Engineer: The target is ribosome-binding factor A from Terriglobia: MIVPIAATKLPQINAVITEVVTELSPDVVHIRYDIAHDWSGDLAIFFRVLLSDEAGNSRLQDVTTKLVRRLEERLDFPEMGLFAYYNFRSVSEQAVLQEKSWA

The starting antibody Fv, numbered sequentially along each chain, is: VH: EVQLLESGGGLVRPGGSLRLSCAASEFPLYSYLMVWVRQAPGKGLEWVSAIIGYNGIAYYADSVKSRFTISRDNSKNTLYLQMNSLRAEDTAVYYCARADQDRPDILDLWGRGTLVTVSS VL: QSVLTQPPSVSAAPGQKVAVSCSGSSSKLAKALLSWYQQLPGTAPKLLIYDNSKRPSGIPDRFSGSKSGTSATLGITGLQTGDEADYYCGTLERDSMANVFGGGTRLTVL

In silico complex, binder last:
């Protein structure tokens, strides 16, 4: 069960995601997330970040560094009781894998 | 085919160095956590090192810390293990393995291994 | 530092069933998810069970896993000679990001 504090923060999380995607367009195509318990049994937020092929091929470190910094500057995950995990995938990789949680 | 292939193993004297490579096929290494696990002859599995693909943050077992360096080259889709100051107890088959970054507890893909022998 | 303890060996006849235990000394293991790996003679390990009890695609349902508290069990039914292998339980310690493996259990099918 999601801890009540994290549940009260969903509108804030969604608003920040929208801001960051806009700021990093077109390199960041969209961000999806879930809140669940991680492999250690601790509550966490799991980000699935879809990148343009150009970002993934030639600007990976720059884009991923900016993305994580901007999210963590605006969202205090420790205060929300959350660990944060980031997964990255390009548009071409997702086209092959077709996993719904990334759509 | 999605696979991992290690190379660079061989015979080396104590105090020597080797660089292991692990080539990843049909998946981008930057999207995963990559791991080295070793197995001494007749022994069990021992974790050695891990690296997060997208940011390059690395972790090491105490037994290899300061002697081994894990790295990756995303443009070549290849994981590396630089092994310096090798000791007899480093003799093992070295496997590379893969995990999803949000599931580091699950090593879902393993290479065939490469043998490192440290002997006088 | 977490330790996962497995019996060094187990044996059973073809067609029978066997259980391989894995127990931890840390209370953190009660909350952690456990994986099992199969290592056939002369080959690399292969993921057999994850999330305590789930099978990856291609693993037959005669392999099963369960976990209660700090104890876990790999069950194998309908034993075949091809099941002779070493079996390892494994988890991950958050602070070190270290995979922690049990010592391994050699299954002999007699």
């Amino acid at each position: 069960m999601i801890v009540p504090i994290a549940a009260t923060k969903l509108p804030q999380i969604n608003a920040v995601i929208t801001e960051v995607v806009t700021e990093l367009s077109p390199d960041v195509v969209h961000i999806r997330y879930d809140i669940a318990h991680d492999w250690s049994g601790d509550l966490a937020i799991f980000f699935r970040v879809l990148l343009s092929d150009e970002a993934g091929n030639s600007r990976l470190q720059d884009v991923t560094t900016k993305l994580v910094r901007r999210l963590e500057e605006r969202l205090d995950f420790p205060e929300m009781g959350l660990f944060a995990y980031y997964n990255f995938r390009s548009v071409s990789e997702q086209a092959v894998l077709q996993e719904k949680s990334w759509a | 085919e999605v696979q991992l292939l290690e190379s660079g193993g061989g015979l080396v004297r104590p105090g020597g160095s080797l660089r292991l490579s692990c080539a990843a096929s049909e998946f981008p290494l930057y999207s995963y956590l990559m791991v080295w696990v070793r197995q001494a002859p007749g022994k069990g599995l021992e974790w050695v090192s891990a690296i997060i693909g997208y940011n390059g943050i690395a972790y090491y077992a105490d037994s290899v810390k300061s002697r081994f360096t894990i790295s990756r080259d995303n443009s070549k889709n290849t994981l590396y293990l630089q092994m310096n100051s090798l000791r007899a107890e480093d003799t093992a088959v070295y496997y590379c393995a893969r995990a999803d970054q949000d599931r580091p507890d699950i090593l879902d893909l393993w290479g065939r291994g490469t043998l490192v022998t440290v002997s006088s | 530092q977490s330790v996962l303890t497995q019996p060094p060996s187990v044996s059973a006849a073809p067609g029978q069933k066997v259980a391989v235990s894995c127990s931890g000394s840390s209370s953190k293991l009660a909350k952690a998810l456990l994986s099992w790996y199969q290592q056939l003679p002369g080959t690399a390990p292969k993921l057999l069970i994850y999330d305590n009890s789930k099978r990856p695609s291609g693993i037959p349902d005669r392999f099963s896993g369960s976990k209660s508290g700090t104890s876990a069990t790999l069950g194998i039914t309908g034993l075949q000679t091809g099941d002779e292998a070493d079996y390892y339980c494994g988890t991950l310690e958050r602070d070190s990001m270290a995979n922690v493996f049990g010592g391994g259990t050699r299954l002999t099918v007699l």

Analyst: All structures here are computed, and each change in binding reflects how a prediction model judges the variant's interface, not a measurement.

Engineer: What does VH Y30E + VH D105S do?

Analyst: The pair is predicted to be harmless, with no gain, so the parent stays. In CDR-H1, VH E30 still touches target L60 but gives up the tyrosine's contact with target F88 and hydrogen bond to target E93. In CDR-H3, VH S105 stays against target W39. New hydrogen bonds from VH S31 to target E93 and from VH Q101 to target N87 and R89 may offset the losses.

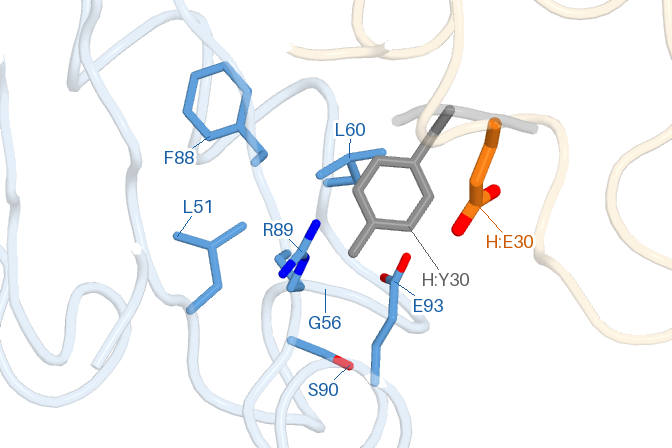
VH Y30E is shown near target L60, F88 and E93, with the old side chain gray, the new one orange and target residues blue. Each close-up shows one of several predicted models, with close polar atoms joined by dashes; the text counts only contacts that most of the models share.

Engineer: And VL L92F, in CDR-L3?

Analyst: It is expected to enhance affinity, and the variant becomes the parent. Leucine and phenylalanine both rest against W39, a tryptophan in a target loop. Either hydrophobic side chain suits that ring, and the contacts do not explain the gain.

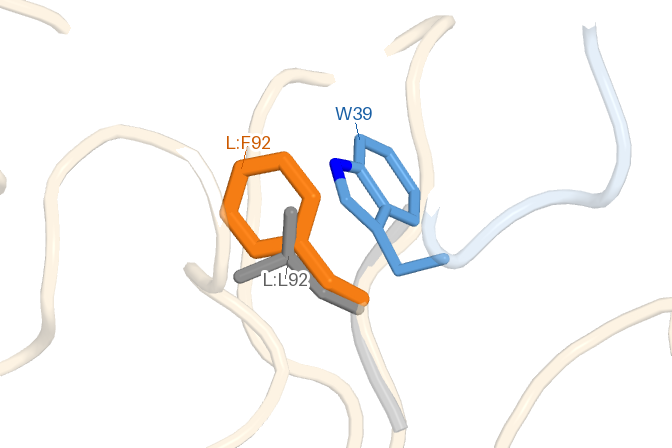
VL L92F is shown beside target W39.

Engineer: With VL F92 in place, what about VH P28G + VH Y30M?

Analyst: Predicted affinity is about the same, and the parent is kept. VH residue 28 only grazes target E93, whether proline or glycine. VH M30 trades the tyrosine's contacts with target F88 and E93 for one with R89, while keeping L60. An aromatic ring seems dispensable here.

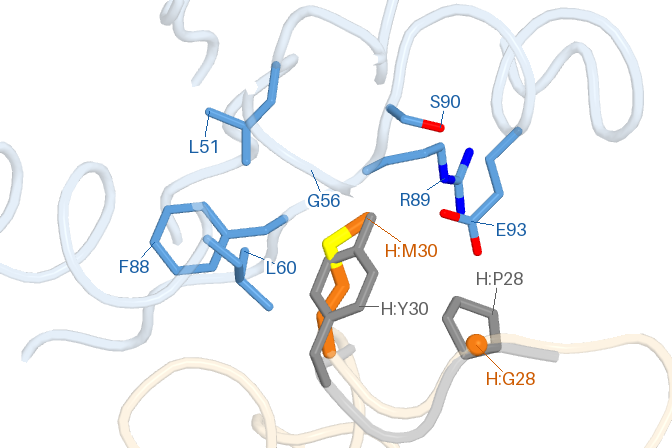
VH P28G + VH Y30M is shown near target L60, F88, R89 and E93.

Engineer: How does VL K31R fare in CDR-L1?

Analyst: The model finds it no more or less likely to bind, so it is not carried forward. In this parent, the lysine only brushes target W39, S40 and G41. Arginine hydrogen-bonds to the backbone of S40 and G41 and forms a salt bridge with target D42, yet these bring no predicted benefit.

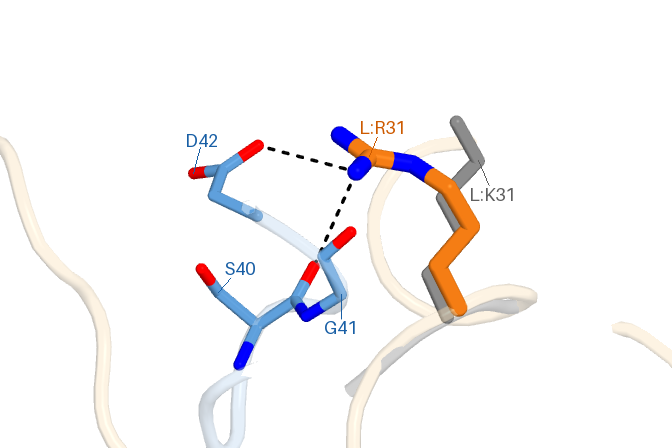
VL K31R is shown with target S40, G41 and D42.

Engineer: What comes of VH D102N + VL L33S?

Analyst: This step is predicted to be neutral, and the parent stands. VH N102 keeps the aspartate's hydrogen bond to target N87 and contact with F46, but leaves Y85. VL S33 loses the leucine's packing against target W39. Its hydrogen bond to W39 survives, since that runs between backbones and needs no particular side chain.

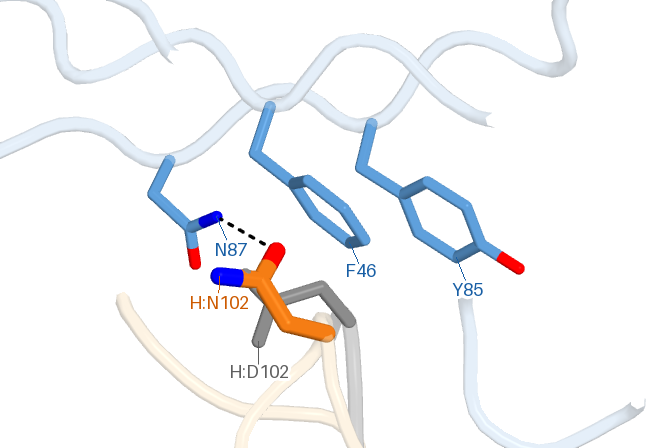
VH D102N is shown near target F46, Y85 and N87.

Engineer: What about VH P28R?

Analyst: Affinity is expected to hold level, leaving the parent unchanged. Where proline hardly reaches target E93, arginine forms a salt bridge with it and hydrogen-bonds to target N57 and the G56 backbone. The cost of stripping water from these polar groups may cancel what the bonds contribute.

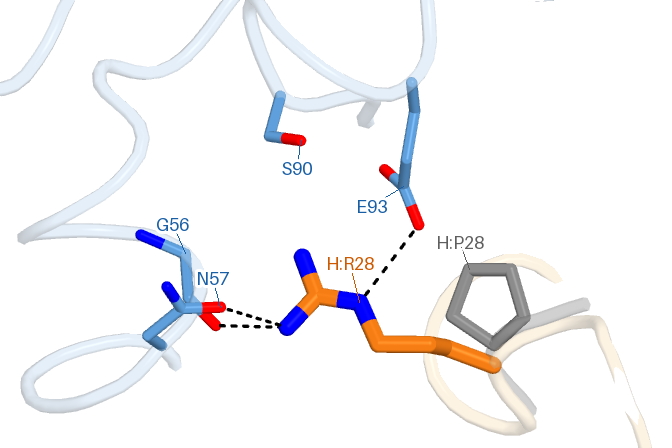
VH P28R is shown with target G56, N57 and E93.

Engineer: And VH D105N + VL M97R?

Analyst: Together they are predicted to stabilize the complex, and both enter the parent. VH residue 105 lies against target W39 before and after, while VL residue 97, in CDR-L3, has no lasting target contact in either form. VL R94 even loses a hydrogen bond to target S40. The pair makes the binder more positive, which might suit target D38 and D42, but the contacts offer no explanation and neither substitution can be credited alone.

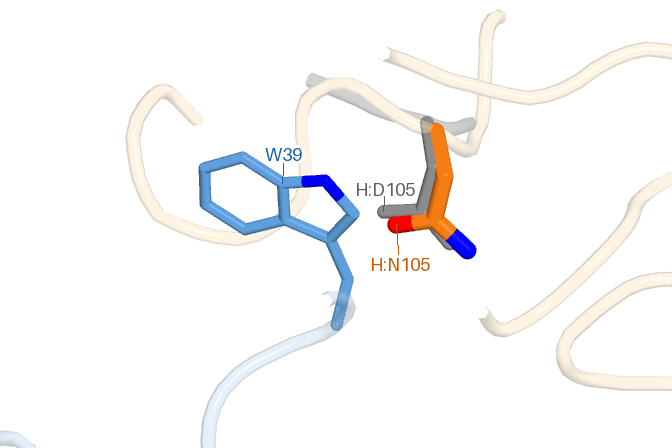
VH D105N is shown beside target W39.

Engineer: What happens with VL F92L in this parent?

Analyst: The variant is expected to be a stronger binder and takes over as the parent. Both residues touch target W39 and hydrogen-bond to it through their backbone. The changes lie elsewhere: VH Y30 bonds to the target S90 backbone, VH S31 bonds to target E93, and VH Y54 reaches target L60. Meanwhile VH Y30 leaves target F88, and VH D102 leaves target F46 and Y85. Since the opposite substitution was also predicted to help, the preference may depend on the surrounding sequence.

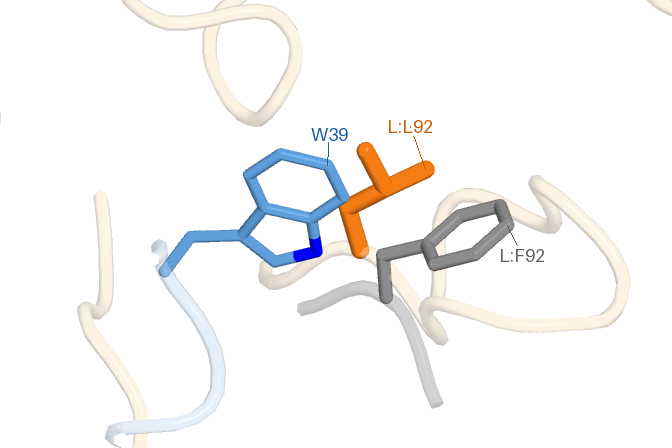
VL F92L is shown next to target W39.

Engineer: How does CDR-H3 take VH Q101E + VH N105G?

Analyst: The pair is expected to reduce affinity, so the parent stays. VH Q101 lies against target N87 and W102 and hydrogen-bonds to N87, R89 and the F88 backbone. Glutamate keeps the backbone bond to N87 and makes a salt bridge with R89, but loses the rest and sits near the negative target E99. Unlike glutamine, its side chain cannot donate a hydrogen bond. VH G105 also loses contact with target W39, so either substitution could be responsible.

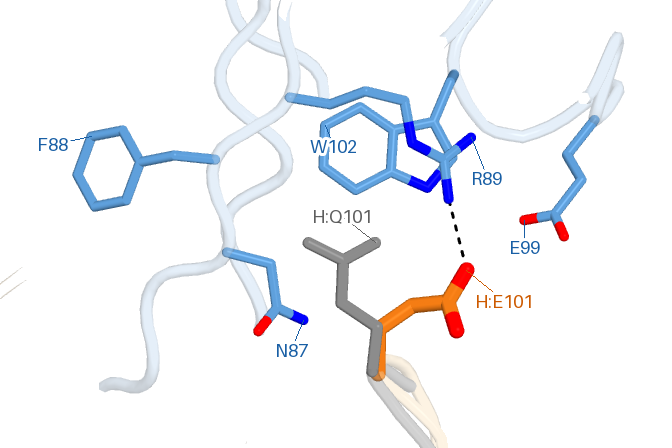
VH Q101E is shown among target N87, F88, R89, E99 and W102.

Engineer: What about VH P104D + VL K31H?

Analyst: By the model, this variant is less likely to bind, and it is set aside. VL K31 now touches target G41 and forms a salt bridge with D42, whereas the shorter, mostly uncharged histidine only skims that region. VH D104 still meets target W39, but puts a carboxylate where a nonpolar ring was. Both could plausibly contribute.

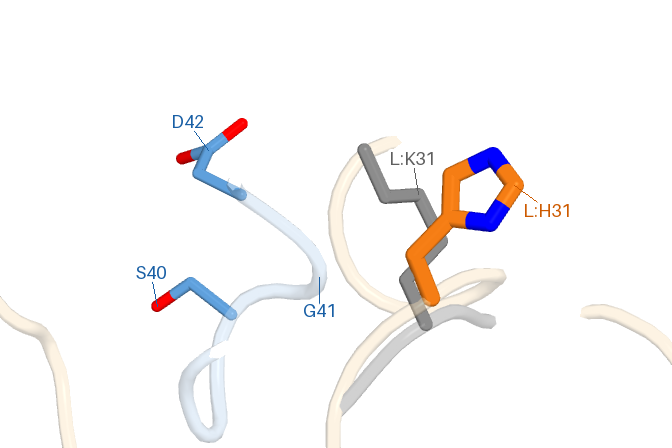
VL K31H is shown with target S40, G41 and D42.

Engineer: And VL K31R + VL L33I?

Analyst: These are predicted to be harmless without helping, so the parent remains. VL R31 preserves the salt bridge with target D42 and adds a hydrogen bond to the G41 backbone. VL I33 keeps the leucine's packing and backbone bond with target W39. The chemistry is conserved, which fits the outcome.

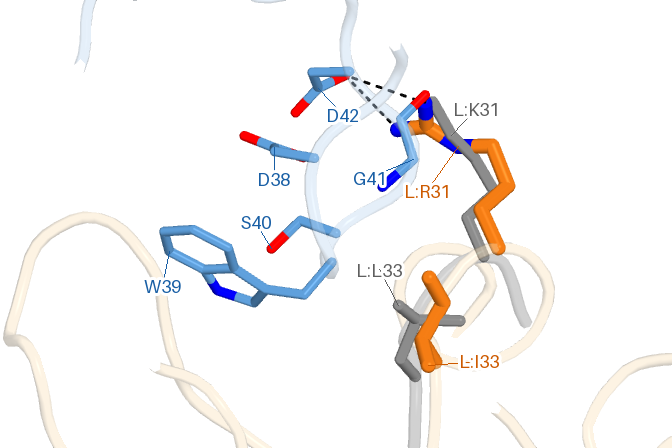
VL K31R + VL L33I is shown along target D38 to D42.

Engineer: What does VH Y54R + VL L92S do?

Analyst: It is predicted to destabilize the complex severely and is rejected. In CDR-H2, VH Y54 lies across target L60 and T64, on a helix, and F88, on a strand. Arginine loses T64 while gaining a salt bridge with target E93. VL S92 keeps its backbone bond to target W39 but no longer packs against it. The binder shifts, and VH Y30 and S31 lose their bonds to the target backbone. Both ends of the interface are altered, so the blame cannot be divided.

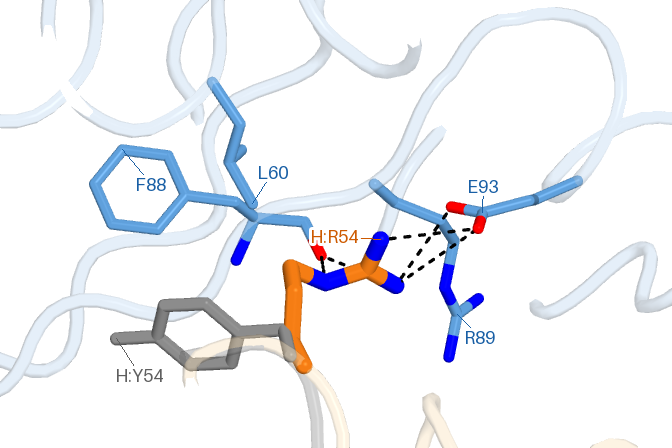
VH Y54R is shown near target L60, F88, R89 and E93, with the old binder laid onto the new pose.

Engineer: How about VL R94M alone?

Analyst: The variant is expected to be a far weaker binder, and the parent is retained. From CDR-L3, the arginine forms salt bridges with target D38 and D42 and lies against W39, F83 and Y85. Methionine keeps only W39, and the backbone bonds from VL L33 and L92 to that tryptophan disappear too. Arginine probably anchors this region by matching its acids and aromatic rings at once.

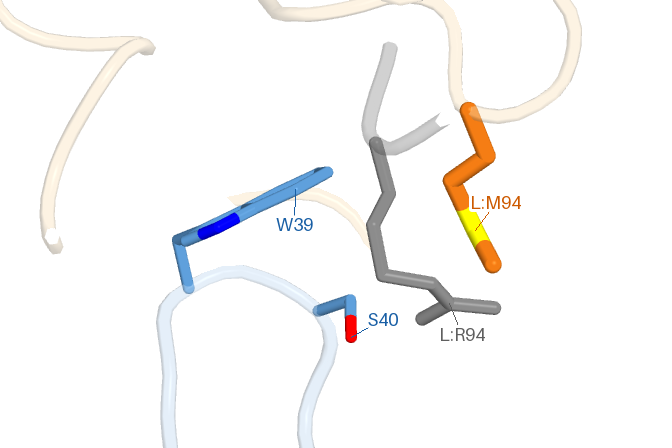
VL R94M is shown with target W39 and S40, with the old binder laid onto the new pose.

Engineer: And VH S31Y, in CDR-H1?

Analyst: Little change in affinity is predicted, so serine stays. It hydrogen-bonds to target E93 and the F88 backbone, whereas tyrosine spreads over target L60, F88, R89, S90 and E93. That packing may just balance the lost polar contacts, which include those from VH Y30 to target S90 and VL K31 to target D42.

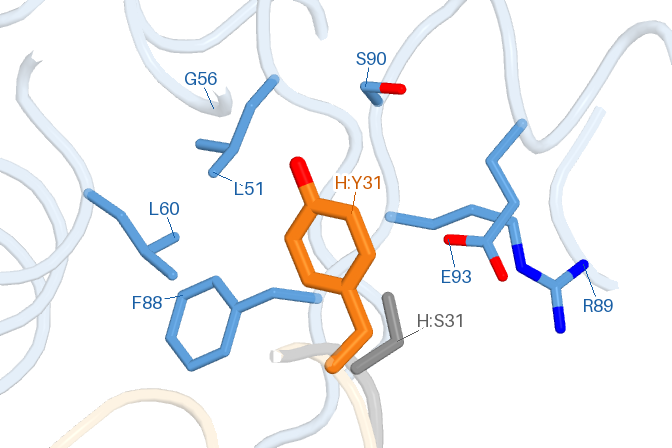
VH S31Y is shown among target L60, F88, R89, S90 and E93.

Engineer: What is the effect of VH Y54Q?

Analyst: It is expected to reduce affinity sharply and is dropped. Glutamine touches target F88 and bonds to its backbone, but gives up the tyrosine's contacts with L60 and T64. VH S31 and Q101 also lose hydrogen bonds to target F88 and N87, respectively. With the arginine variant, this suggests that a broad ring suits this largely hydrophobic patch better than a flexible polar chain.

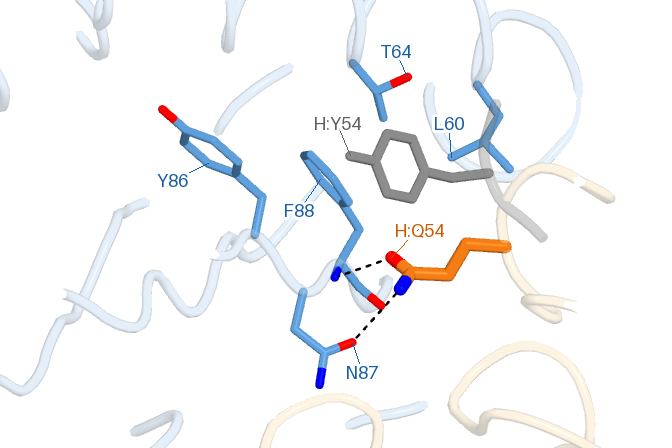
VH Y54Q is shown near target L60, T64 and F88.

Engineer: What about VH D102K?

Analyst: The model predicts it to be very harmful, so the parent is kept. The aspartate sits near target E99, a like charge. Lysine finds a salt bridge with target D34 and touches F46, but comes close to the positive target R48, and VH Q101 loses its backbone bond to target N87. Asparagine was tolerated in an earlier pair, so lysine's length or charge is a likelier problem than the loss of the acid.

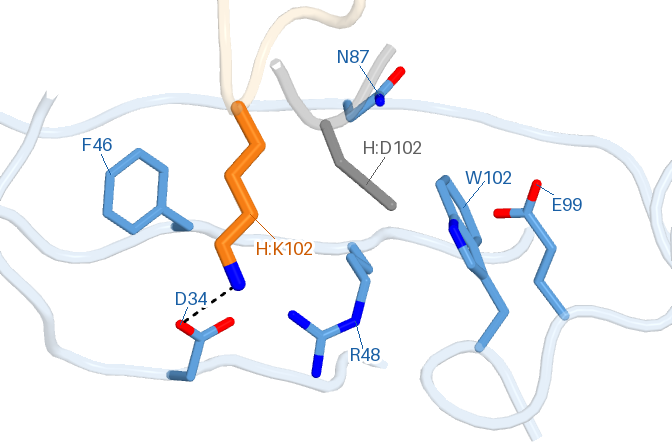
VH D102K is shown among target D34, F46, R48, N87 and E99.

Engineer: And VH N55W, in CDR-H2?

Analyst: This variant is much less likely to bind, by the model, and is not adopted. Asparagine only grazes target Q61, while tryptophan settles against target T64 and V68. However, VH Y54 leaves target L60, and VH Y30 and S31 lose their bonds to the backbone of target S90 and F88. The bulky ring probably pushes its neighbors out of place.

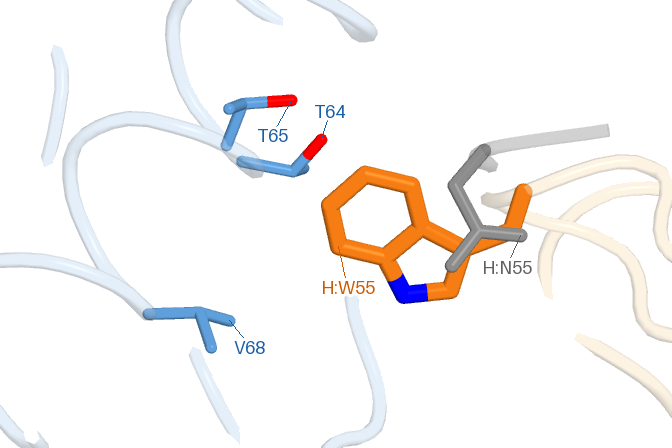
VH N55W is shown beside target T64, T65 and V68.

Engineer: Which design comes out best overall?

Analyst: The starting Fv with VH D105N + VL M97R, and leucine restored at VL position 92, is expected to be a far stronger binder than the start, with a confidently predicted interface. Its sequence is: VH: EVQLLESGGGLVRPGGSLRLSCAASEFPLYSYLMVWVRQAPGKGLEWVSAIIGYNGIAYYADSVKSRFTISRDNSKNTLYLQMNSLRAEDTAVYYCARADQDRPNILDLWGRGTLVTVSS VL: QSVLTQPPSVSAAPGQKVAVSCSGSSSKLAKALLSWYQQLPGTAPKLLIYDNSKRPSGIPDRFSGSKSGTSATLGITGLQTGDEADYYCGTLERDSRANVFGGGTRLTVL

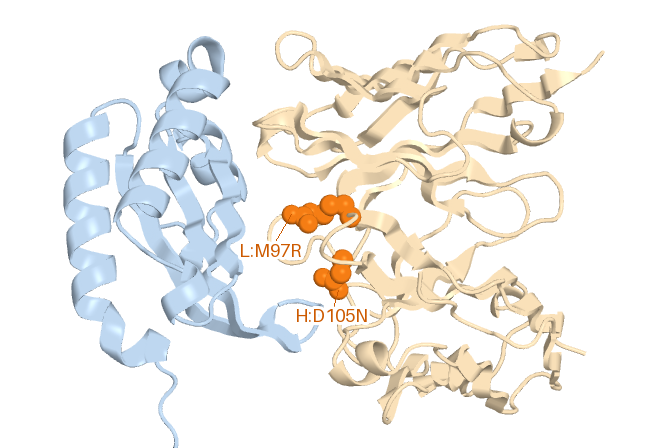
The whole final complex is shown with the target pale blue, the binder pale orange and the side chains that differ from the start as orange spheres.

Engineer: So what does this target want from a binder?

Analyst: The predictions favor holding two regions. Around target W39, they favor arginine at VL 94 to meet target D38 and D42, leucine or phenylalanine at VL 92, and lysine or arginine at VL 31. VH P104 and N105 flank the tryptophan, and VH N105 with VL R97 is favored as a pair.

Around target F88, they favor tyrosine at VH 54 to cover target L60 and T64, and probably glutamine at VH 101 to hydrogen-bond along target N87 to R89. VH 28, 30 and 31 accept varied side chains.

They disfavor methionine at VL 94, flexible polar chains at VH 54, tryptophan at VH 55 and lysine at VH 102. Here, a new salt bridge or extra packing brings no predicted gain when it displaces the hydrogen bonds that hold the binder along the target's strand.